# Teaching an antibody to hold a RanBP2-type domain

The target is a RanBP2-type domain-containing protein from unclassified *Monosporascus*; the sequence shown may be one domain of it.

Target sequence: MAEEPIRNATKHWACMGPVGDSRCQAGNDIADVRCRKCQKERGEGDEALANDAYGHKIGTFKTRDTVEYDYTAAGNQVNGGPQANGT

Starting antibody Fv, VH and VL, each numbered sequentially from its own first residue: VH: QVQLQQSGPELVRPGVSVKISCKGSGYTFTKYHIHWVKQSHAESLEWIGVIDPEEGGTNYNQKFKDKATMTVDISSSTAYLELARLTSEDSAIYYCARLDFAPRSLDYWGQGTLVTVSS VL: DIVMTQTPKFLLVSAGDKVTITCKASQSVDTDLTWYQQKPGQSPKLLIYYASNRHAGVPDRFTGSGYGTDFTFTISTVQAEDLAVYFCQQSKNTPGTFGGGTKVEIK

The predicted pose of the binder on its target:
Amino acid sequence: MAEEPIRNATKHWACMGPVGDSRCQAGNDIADVRCRKCQKERGEGDEALANDAYGHKIGTFKTRDTVEYDYTAAGNQVNGGPQANGT
Amino acid sequence: QVQLQQSGPELVRPGVSVKISCKGSGYTFTKYHIHWVKQSHAESLEWIGVIDPEEGGTNYNQKFKDKATMTVDISSSTAYLELARLTSEDSAIYYCARLDFAPRSLDYWGQGTLVTVSS
Amino acid sequence: DIVMTQTPKFLLVSAGDKVTITCKASQSVDTDLTWYQQKPGQSPKLLIYYASNRHAGVPDRFTGSGYGTDFTFTISTVQAEDLAVYFCQQSKNTPGTFGGGTKVEIK
Repeated sequence: MAEEPIRNATKHWACMGPVGDSRCQAGNDIADVRCRKCQKERGEGDEALANDAYGHKIGTFKTRDTVEYDYTAAGNQVNGGPQANGT
Repeated sequence: QVQLQQSGPELVRPGVSVKISCKGSGYTFTKYHIHWVKQSHAESLEWIGVIDPEEGGTNYNQKFKDKATMTVDISSSTAYLELARLTSEDSAIYYCARLDFAPRSLDYWGQGTLVTVSS
Repeated sequence: DIVMTQTPKFLLVSAGDKVTITCKASQSVDTDLTWYQQKPGQSPKLLIYYASNRHAGVPDRFTGSGYGTDFTFTISTVQAEDLAVYFCQQSKNTPGTFGGGTKVEIK
């Protein structure tokens, strides 16, 4: 899948930067380009999160401002909120 | 100091409705989802659903979709859970809790609201 | 719904003992598994997220591990203030189901 600009419905991202032998995994507002926990700038390998009930991964950042979205995630939908009822 | 302050206990008769409040403070209310959880016993927690205060979207556990209605009032930073047509099986402690997205975890909980349905 | 089977239901231990609690999921939840502590008369409190990450301010004696269906929570040297019910919750799918809880008492 080709990378694309961050979609308007993507409201959050997960920092996947290294912290010792593990990943940061802090959640961040999409408007914030620096992780609130480790201060790393958003970039390749960080995760774009759905605005659904639990913030499931819907894509992977390729740059600070571009994402490769996984259109098979979350039932073929990148949603803007938890309006999906799980049915 | 993040805080979720819930309304006080409710003692009601079967068939009425109640509306529980959950006021958030110490954080930007619209940046976190609010989840609601029912505790019937010390060892029985059930997820009711979630509301996004910013965009108003909801997702309900199918078990509660005809029982519970979640709303928010952004101007007062308050979430609400309304429980309809109460029966004795609805007697429980009801919690609101804030979801932190990346951890997918409820990082702060309200103190709980006891609902007692008695005949 | 994903069923979370939590064992044991009850532990009576001495201060300084190691406590081990397990949760088994009926299908994979990857690492979307959280541990909560609920002390008597209190609301639940977040301890461990993503199966193994301690929430801020959680003492080092609390650890978690696991992936997929089998998860373990450990208190390495239990202290009197650890008297509580402990719950796991999966957040892979809605509804986010909880384990049945483990009551830990200190003799």

Every structure and every binding outcome here is computed, not measured, and may be mistaken.

## 1. VL G96→W

Q: G96 sits in CDR-L3, where its backbone hydrogen-bonds to target Y54. It has no side chain to offer. Does the binder bind the target better with VL G96→W?

A: No, it is predicted to be much worse, so the parent sequence stays as it is. With W96 the model finds no placement on the target that can be trusted, so there are no new contacts to read. A likely reason is size: a bulky indole now has to fit where there was only a hydrogen.

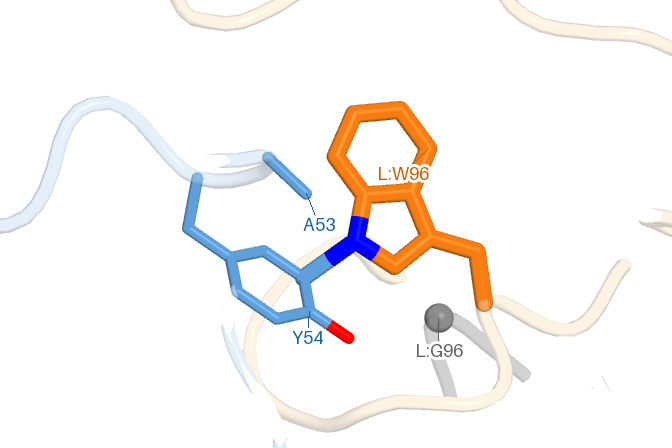
Close-up of VL G96→W near target A53 and Y54, with the old side chain in gray, the new one in orange and the target's residues in blue. Each close-up shows one of several predicted models, with close polar atoms joined by dashes; the text goes by what most predictions agree on, which may be fewer bonds.

## 2. VL S91→A

Q: S91, also in CDR-L3, packs against target Y54, and its backbone hydrogen-bonds to target H56. The change removes only a hydroxyl. VL S91→A: keep or toss, binding-wise?

A: Either. Predicted binding is about the same, and the parent sequence is kept. A91 still packs against Y54, and the backbone bond to H56 survives. The hydroxyl probably contributes little, since the hydrogen bond here never came from the side chain.

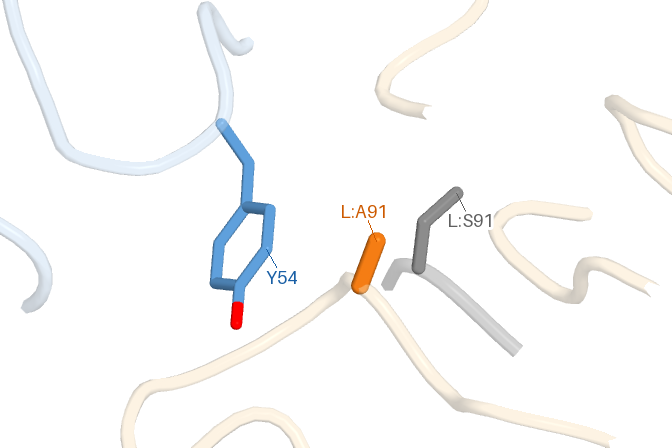
Close-up of VL S91→A beside target Y54.

## 3. VH G57→T

Q: G57 lies in CDR-H2, at the edge of the interface, only grazing target P82 and Q83. Does VH G57→T improve binding to the target?

A: No, the prediction is roughly neutral, and the parent sequence does not move. T57 makes equally faint contact, now with G81 and P82. A small polar side chain seems to find nothing firm to hold at this edge.

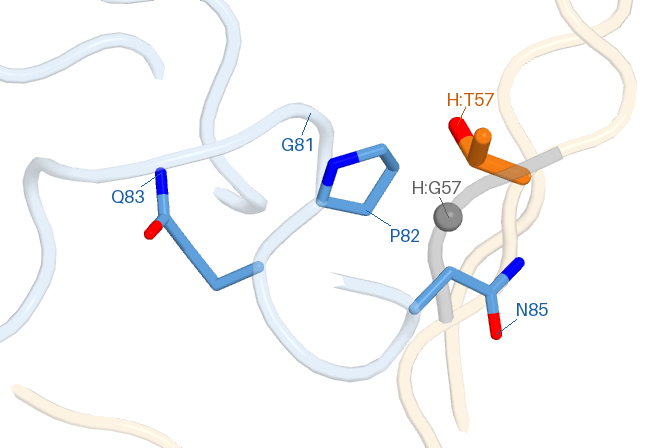
Close-up of VH G57→T with target G81, P82, Q83 and N85.

## 4. VH L99→F

Q: L99 is in CDR-H3, the loop at the heart of the heavy chain's contact, and it packs against target Y54. Could you be kind and say whether after VH L99→F the binder attaches to the target better than before?

A: Yes, it is predicted to attach better, and F99 joins the parent sequence. The new ring packs against both A53 and Y54. Elsewhere VH N59 gains packing on target G81, while VH H33 gives up its hydrogen bond to the backbone of target D52. The gain plausibly comes from a larger aromatic surface lying against Y54, itself aromatic.

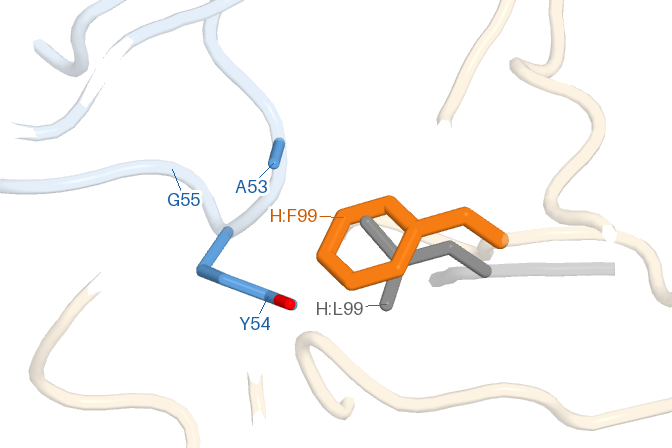
Close-up of VH L99→F with target A53, Y54 and G55.

## 5. VH A102→L

Q: A102, further along CDR-H3, comes near target Q25, A26, G27 and R36 but makes only light contact with them. Does VH A102→L leave the binding affinity of the binder intact?

A: No, predicted affinity increases, and by a large margin. L102 is carried forward alongside F99. The leucine packs against A26 and R36, and its backbone now pairs with the backbone of G27. VH W47 gains a hydrogen bond to target Y54, and the bond from VH R104 moves from the backbone of G55 to that of Q25. The longer nonpolar side chain probably fills space that alanine left empty.

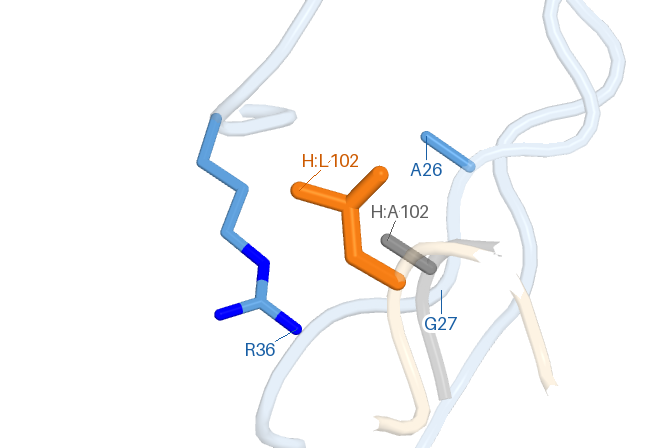
Close-up of VH A102→L with target A26, G27 and R36.

## 6. VH G56→H

Q: G56 is in CDR-H2 and has no lasting contact with the target. Classify the VH G56→H variant as affinity-enhancing, affinity-reducing, or neutral toward the target.

A: Neutral, by prediction; the parent sequence keeps its glycine. H56 makes no lasting contact either. A ring added here apparently stays clear of the target, neither helping nor getting in the way.

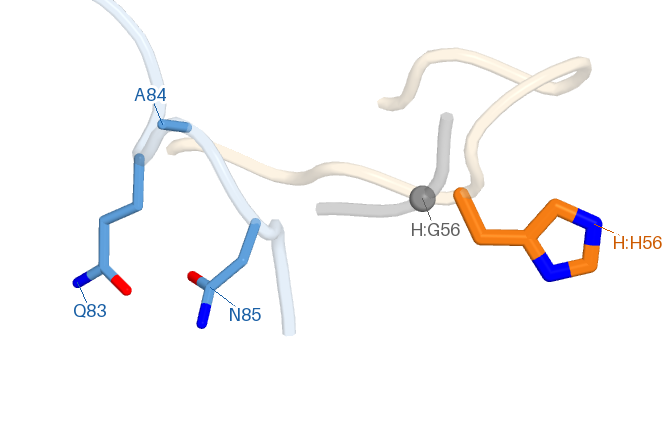
Close-up of VH G56→H with target Q83, A84 and N85.

## 7. VH N59→D

Q: N59, in CDR-H2, packs against target G80 and G81. The change swaps a neutral amide for a negative charge of nearly the same size. Does the binder bind the target better with VH N59→D?

A: No, about the same is predicted, and N59 stays. D59 packs against the same two glycines. The new charge forms no salt bridge, which may be why it earns nothing.

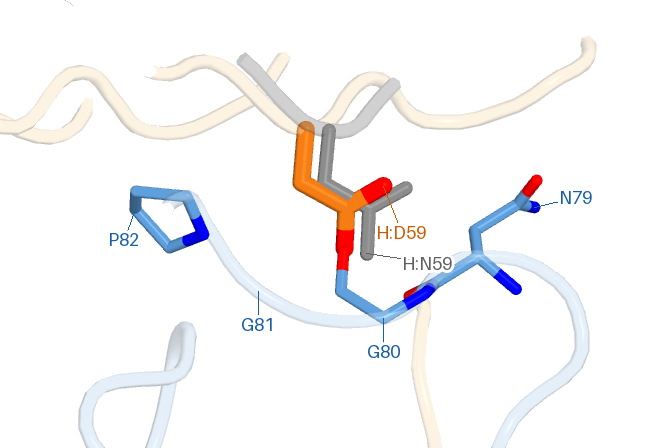
Close-up of VH N59→D with target N79, G80, G81 and P82.

## 8. VL N53→D

Q: N53, in CDR-L2, hydrogen-bonds to target Q25 and K37. Here the same kind of swap, amide to acid, takes place beside a lysine. VL N53→D: keep or toss, binding-wise?

A: Keep; binding is predicted to improve. The parent sequence now carries VH F99, VH L102 and VL D53. D53 trades its hydrogen bonds for a salt bridge with K37. VH R104 also regains a bond to the backbone of G55, and VL Y50 gains one to the backbone of Q25. Opposite charges meeting probably account for part of the gain.

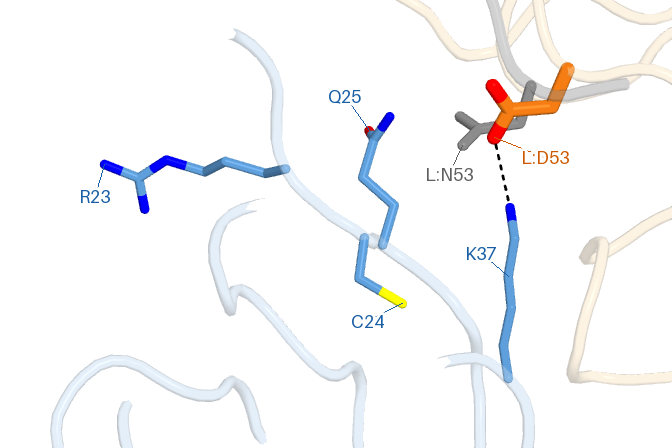
Close-up of VL N53→D with target R23, C24, Q25 and K37.

## 9. VH H33→Y

Q: H33, in CDR-H1, packs against target N51 and hydrogen-bonds both to N51 and to the backbone of target D52. Does VH H33→Y improve binding to the target?

A: No, it is predicted to make binding worse, so H33 remains. Y33 still packs against N51, adds P82, and bonds to the backbone of N51. The bond to target D52 is gone, and VH D52 loses its own hydrogen bond to N51. Some packing appears nearby: VH D52 on P82, VH E55 on A84, VH F101 on L49. Perhaps the lost polar contacts cost more than this packing returns.

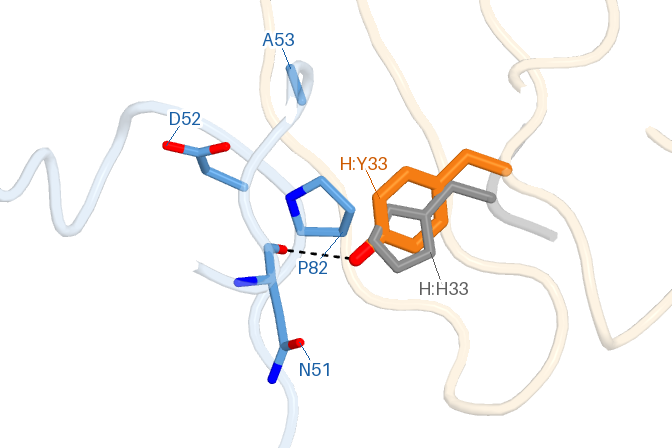
Close-up of VH H33→Y with target N51, D52, A53 and P82.

## 10. VH F101→M

Q: F101, in CDR-H3, packs against target H12, G27 and G55, and its backbone pairs with that of G27. Could you be kind and say whether after VH F101→M the binder attaches to the target better than before?

A: No, it is predicted to attach less well, and the parent sequence keeps F101. M101 holds H12, G27 and the backbone pairing, but exchanges G55 for L49. Nearby, VH W47 no longer packs against Y54, nor VH F99 against A53. Methionine is nonpolar too, so what is missed may be the aromatic ring.

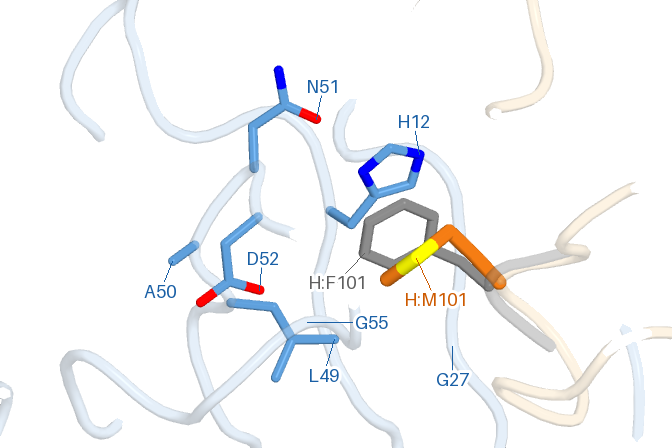
Close-up of VH F101→M with target H12, G27, L49, A50, N51, D52 and G55.

## 11. VH Y32→L

Q: Y32, in CDR-H1, only brushes target R36. Does VH Y32→L leave the binding affinity of the binder intact?

A: No, predicted affinity drops, and Y32 stays. L32 has no lasting contact with the target. Losing so faint a touch hardly explains the drop, and the contacts offer no better account.

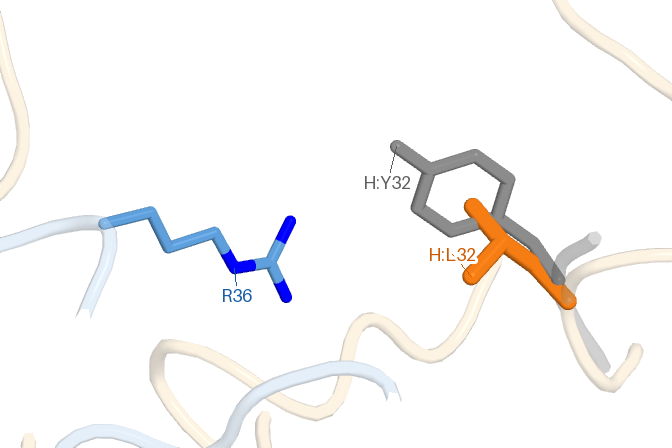
Close-up of VH Y32→L with target R36.

## 12. VH L102→F

Q: Back to position 102, where the leucine packs against target A26 and R36 and its backbone pairs with G27. Classify the VH L102→F variant as affinity-enhancing, affinity-reducing, or neutral toward the target.

A: Affinity-reducing, and strongly so by prediction; L102 is retained. F102 touches more, packing against A26, G27, R36 and K37, with its backbone bonded to R36. VH H33 and D52 also gain packing on P82. But the pairing with G27 goes, as do W47 on Y54, F99 on A53, and R104's bond to the backbone of Q25. The ring is probably too large to fit without disturbing its neighbors.

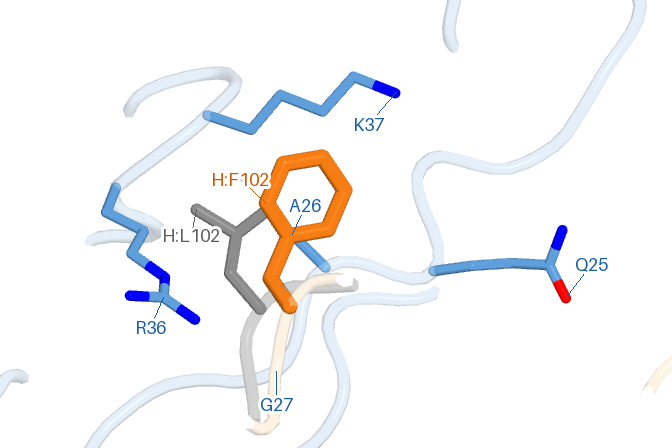
Close-up of VH L102→F with target Q25, A26, G27, R36 and K37.

## 13. VH R104→S

Q: R104, in CDR-H3, hydrogen-bonds to the backbones of target Q25 and G55 and packs against L49 and G55. Does the binder bind the target better with VH R104→S?

A: No, much worse is the prediction, and R104 stays. S104 just grazes Y54. VH F101 and L102 both lose their backbone pairing with G27, and W47 loses its packing on Y54. Serine is likely too short to replace what the arginine reached.

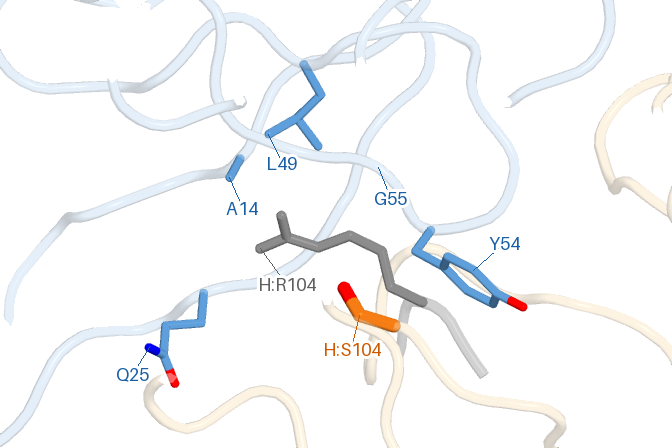
Close-up of VH R104→S with target A14, Q25, L49, Y54 and G55.

## 14. VH F99→E

Q: F99 packs against target A53 and Y54. Now a negative charge takes the ring's place. VH F99→E: keep or toss, binding-wise?

A: Toss; binding is predicted to worsen greatly, and F99 remains. The model offers no dependable placement, so E99 has no contacts to report. A charged side chain is probably a poor exchange for a ring packed against alanine and tyrosine.

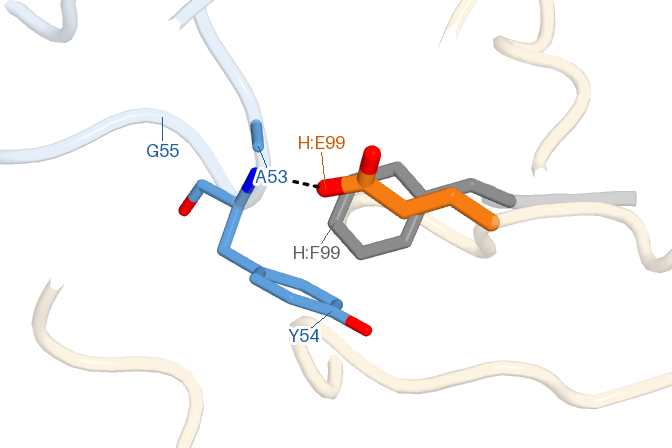
Close-up of VH F99→E with target A53, Y54 and G55.

## 15. VH F99→S

Q: Same residue, same contacts with A53 and Y54, but now a small, uncharged replacement. Does VH F99→S improve binding to the target?

A: No, it is predicted to make binding far worse, and the parent sequence holds. S99 has no lasting contact, and the whole binder shifts on the target. VH H33 loses N51 and packs on A53 instead, H35 loses its bond to the backbone of A53, L102 moves onto L49, and the backbone of VL S91 bonds to Y54. Without a large nonpolar side chain here, the original placement may lack an anchor.

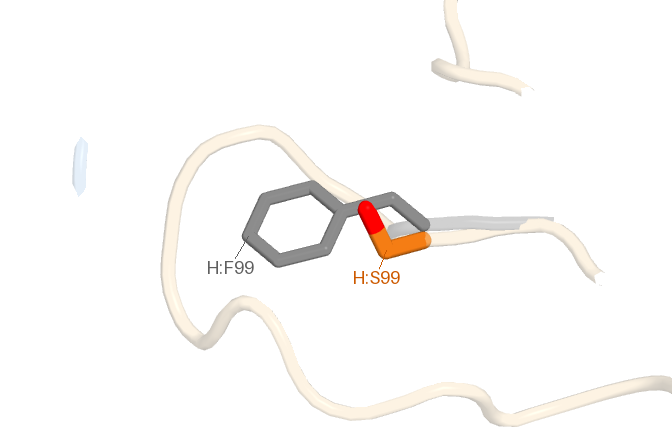
Close-up of VH F99→S, with the old binder laid onto the new pose and no target residue close enough to be drawn.

## 16. VH G57→D

Q: G57 returns, now just grazing target N85. Could you be kind and say whether after VH G57→D the binder attaches to the target better than before?

A: No, about as before, by prediction; G57 stays. D57 does pack against P82, but a charge beside a proline probably gains little.

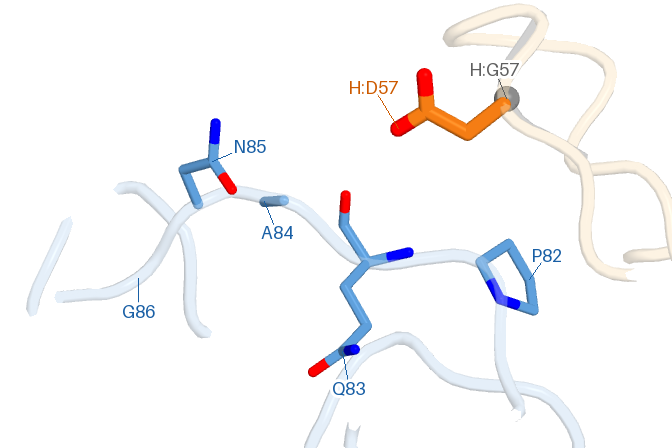
Close-up of VH G57→D with target P82, Q83, A84, N85 and G86.

## 17. VH V50→A

Q: V50, in CDR-H2, packs against target A53. The change trims it. Does VH V50→A leave the binding affinity of the binder intact?

A: Yes, predicted affinity is intact, and the parent sequence keeps V50. A50 still packs against A53, and VH N59 now packs there too and bonds to its backbone. Those additions may offset the smaller side chain.

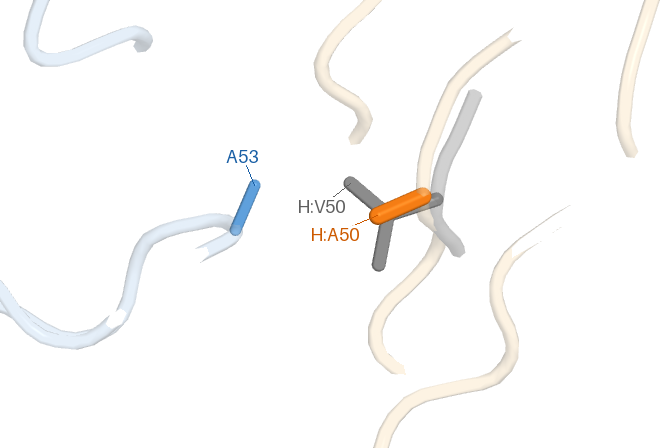
Close-up of VH V50→A with target A53.

## 18. VH R104→Y

Q: R104 again, with its bonds to the backbones of Q25 and G55 and its packing on L49 and G55. Classify the VH R104→Y variant as affinity-enhancing, affinity-reducing, or neutral toward the target.

A: Affinity-reducing, strongly, by prediction; R104 is kept. Y104 holds the bond to Q25 and packs against G27 and L49, but loses G55. VL T94 gains packing on Y54, while H35 loses its bond to the backbone of A53, W47 its packing on Y54, and F99 its packing on A53. Tyrosine, though large and polar, apparently cannot stand in for arginine.

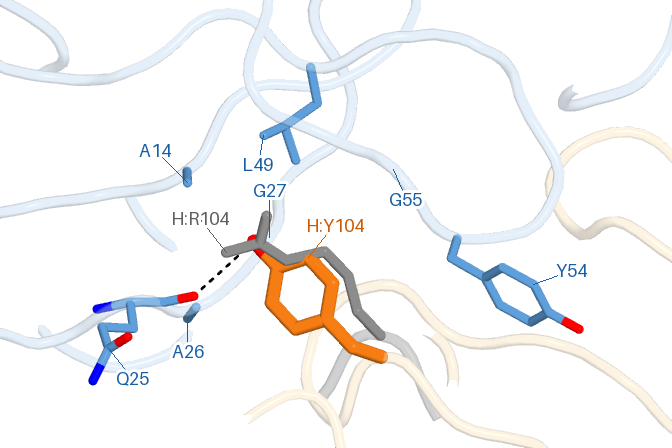
Close-up of VH R104→Y with target A14, Q25, A26, G27, L49, Y54 and G55.

## The overall best

The best design carries VH L99→F, VH A102→L and VL N53→D, and is predicted to bind far better than the start: VH: QVQLQQSGPELVRPGVSVKISCKGSGYTFTKYHIHWVKQSHAESLEWIGVIDPEEGGTNYNQKFKDKATMTVDISSSTAYLELARLTSEDSAIYYCARFDFLPRSLDYWGQGTLVTVSS VL: DIVMTQTPKFLLVSAGDKVTITCKASQSVDTDLTWYQQKPGQSPKLLIYYASDRHAGVPDRFTGSGYGTDFTFTISTVQAEDLAVYFCQQSKNTPGTFGGGTKVEIK

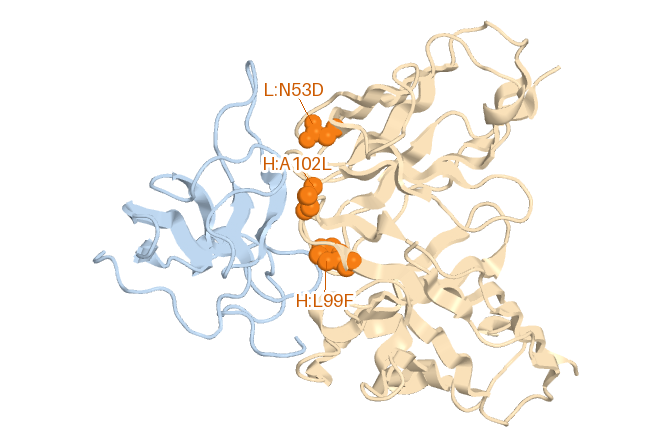
The whole final complex, target pale blue and binder pale orange, with the side chains that differ from the start as orange spheres.

## What this target wants from a binder

The predictions favor a CDR-H3 that does most of the work. At VH 99 they favor a large aromatic against A53 and Y54: phenylalanine beats leucine, while serine and glutamate fail badly. At VH 102 they favor a mid-sized nonpolar side chain by A26 and R36, with alanine too small and phenylalanine seemingly too big. VH 101 prefers phenylalanine to methionine, and VH 104 wants arginine, since neither serine nor tyrosine replaces it.

Around that core, VH H33 is favored for its polar contacts with N51 and D52, and VH Y32 is best left alone, though the reason is unclear. On the light chain, an acid at VL 53 suits K37. An acid at VH 59, with no such partner, gains nothing.

Some positions are forgiving. VH 56 and 57 accept the changes tried, as do VH V50→A and VL S91→A, so effort there promises little. The thing to avoid is bulk at VL G96, or any change in CDR-H3 that unsettles its neighbors. The modelled salt bridges from VH K31 to D29, E55 to K11 and D100 to R36 look worth keeping, but no variant tests them.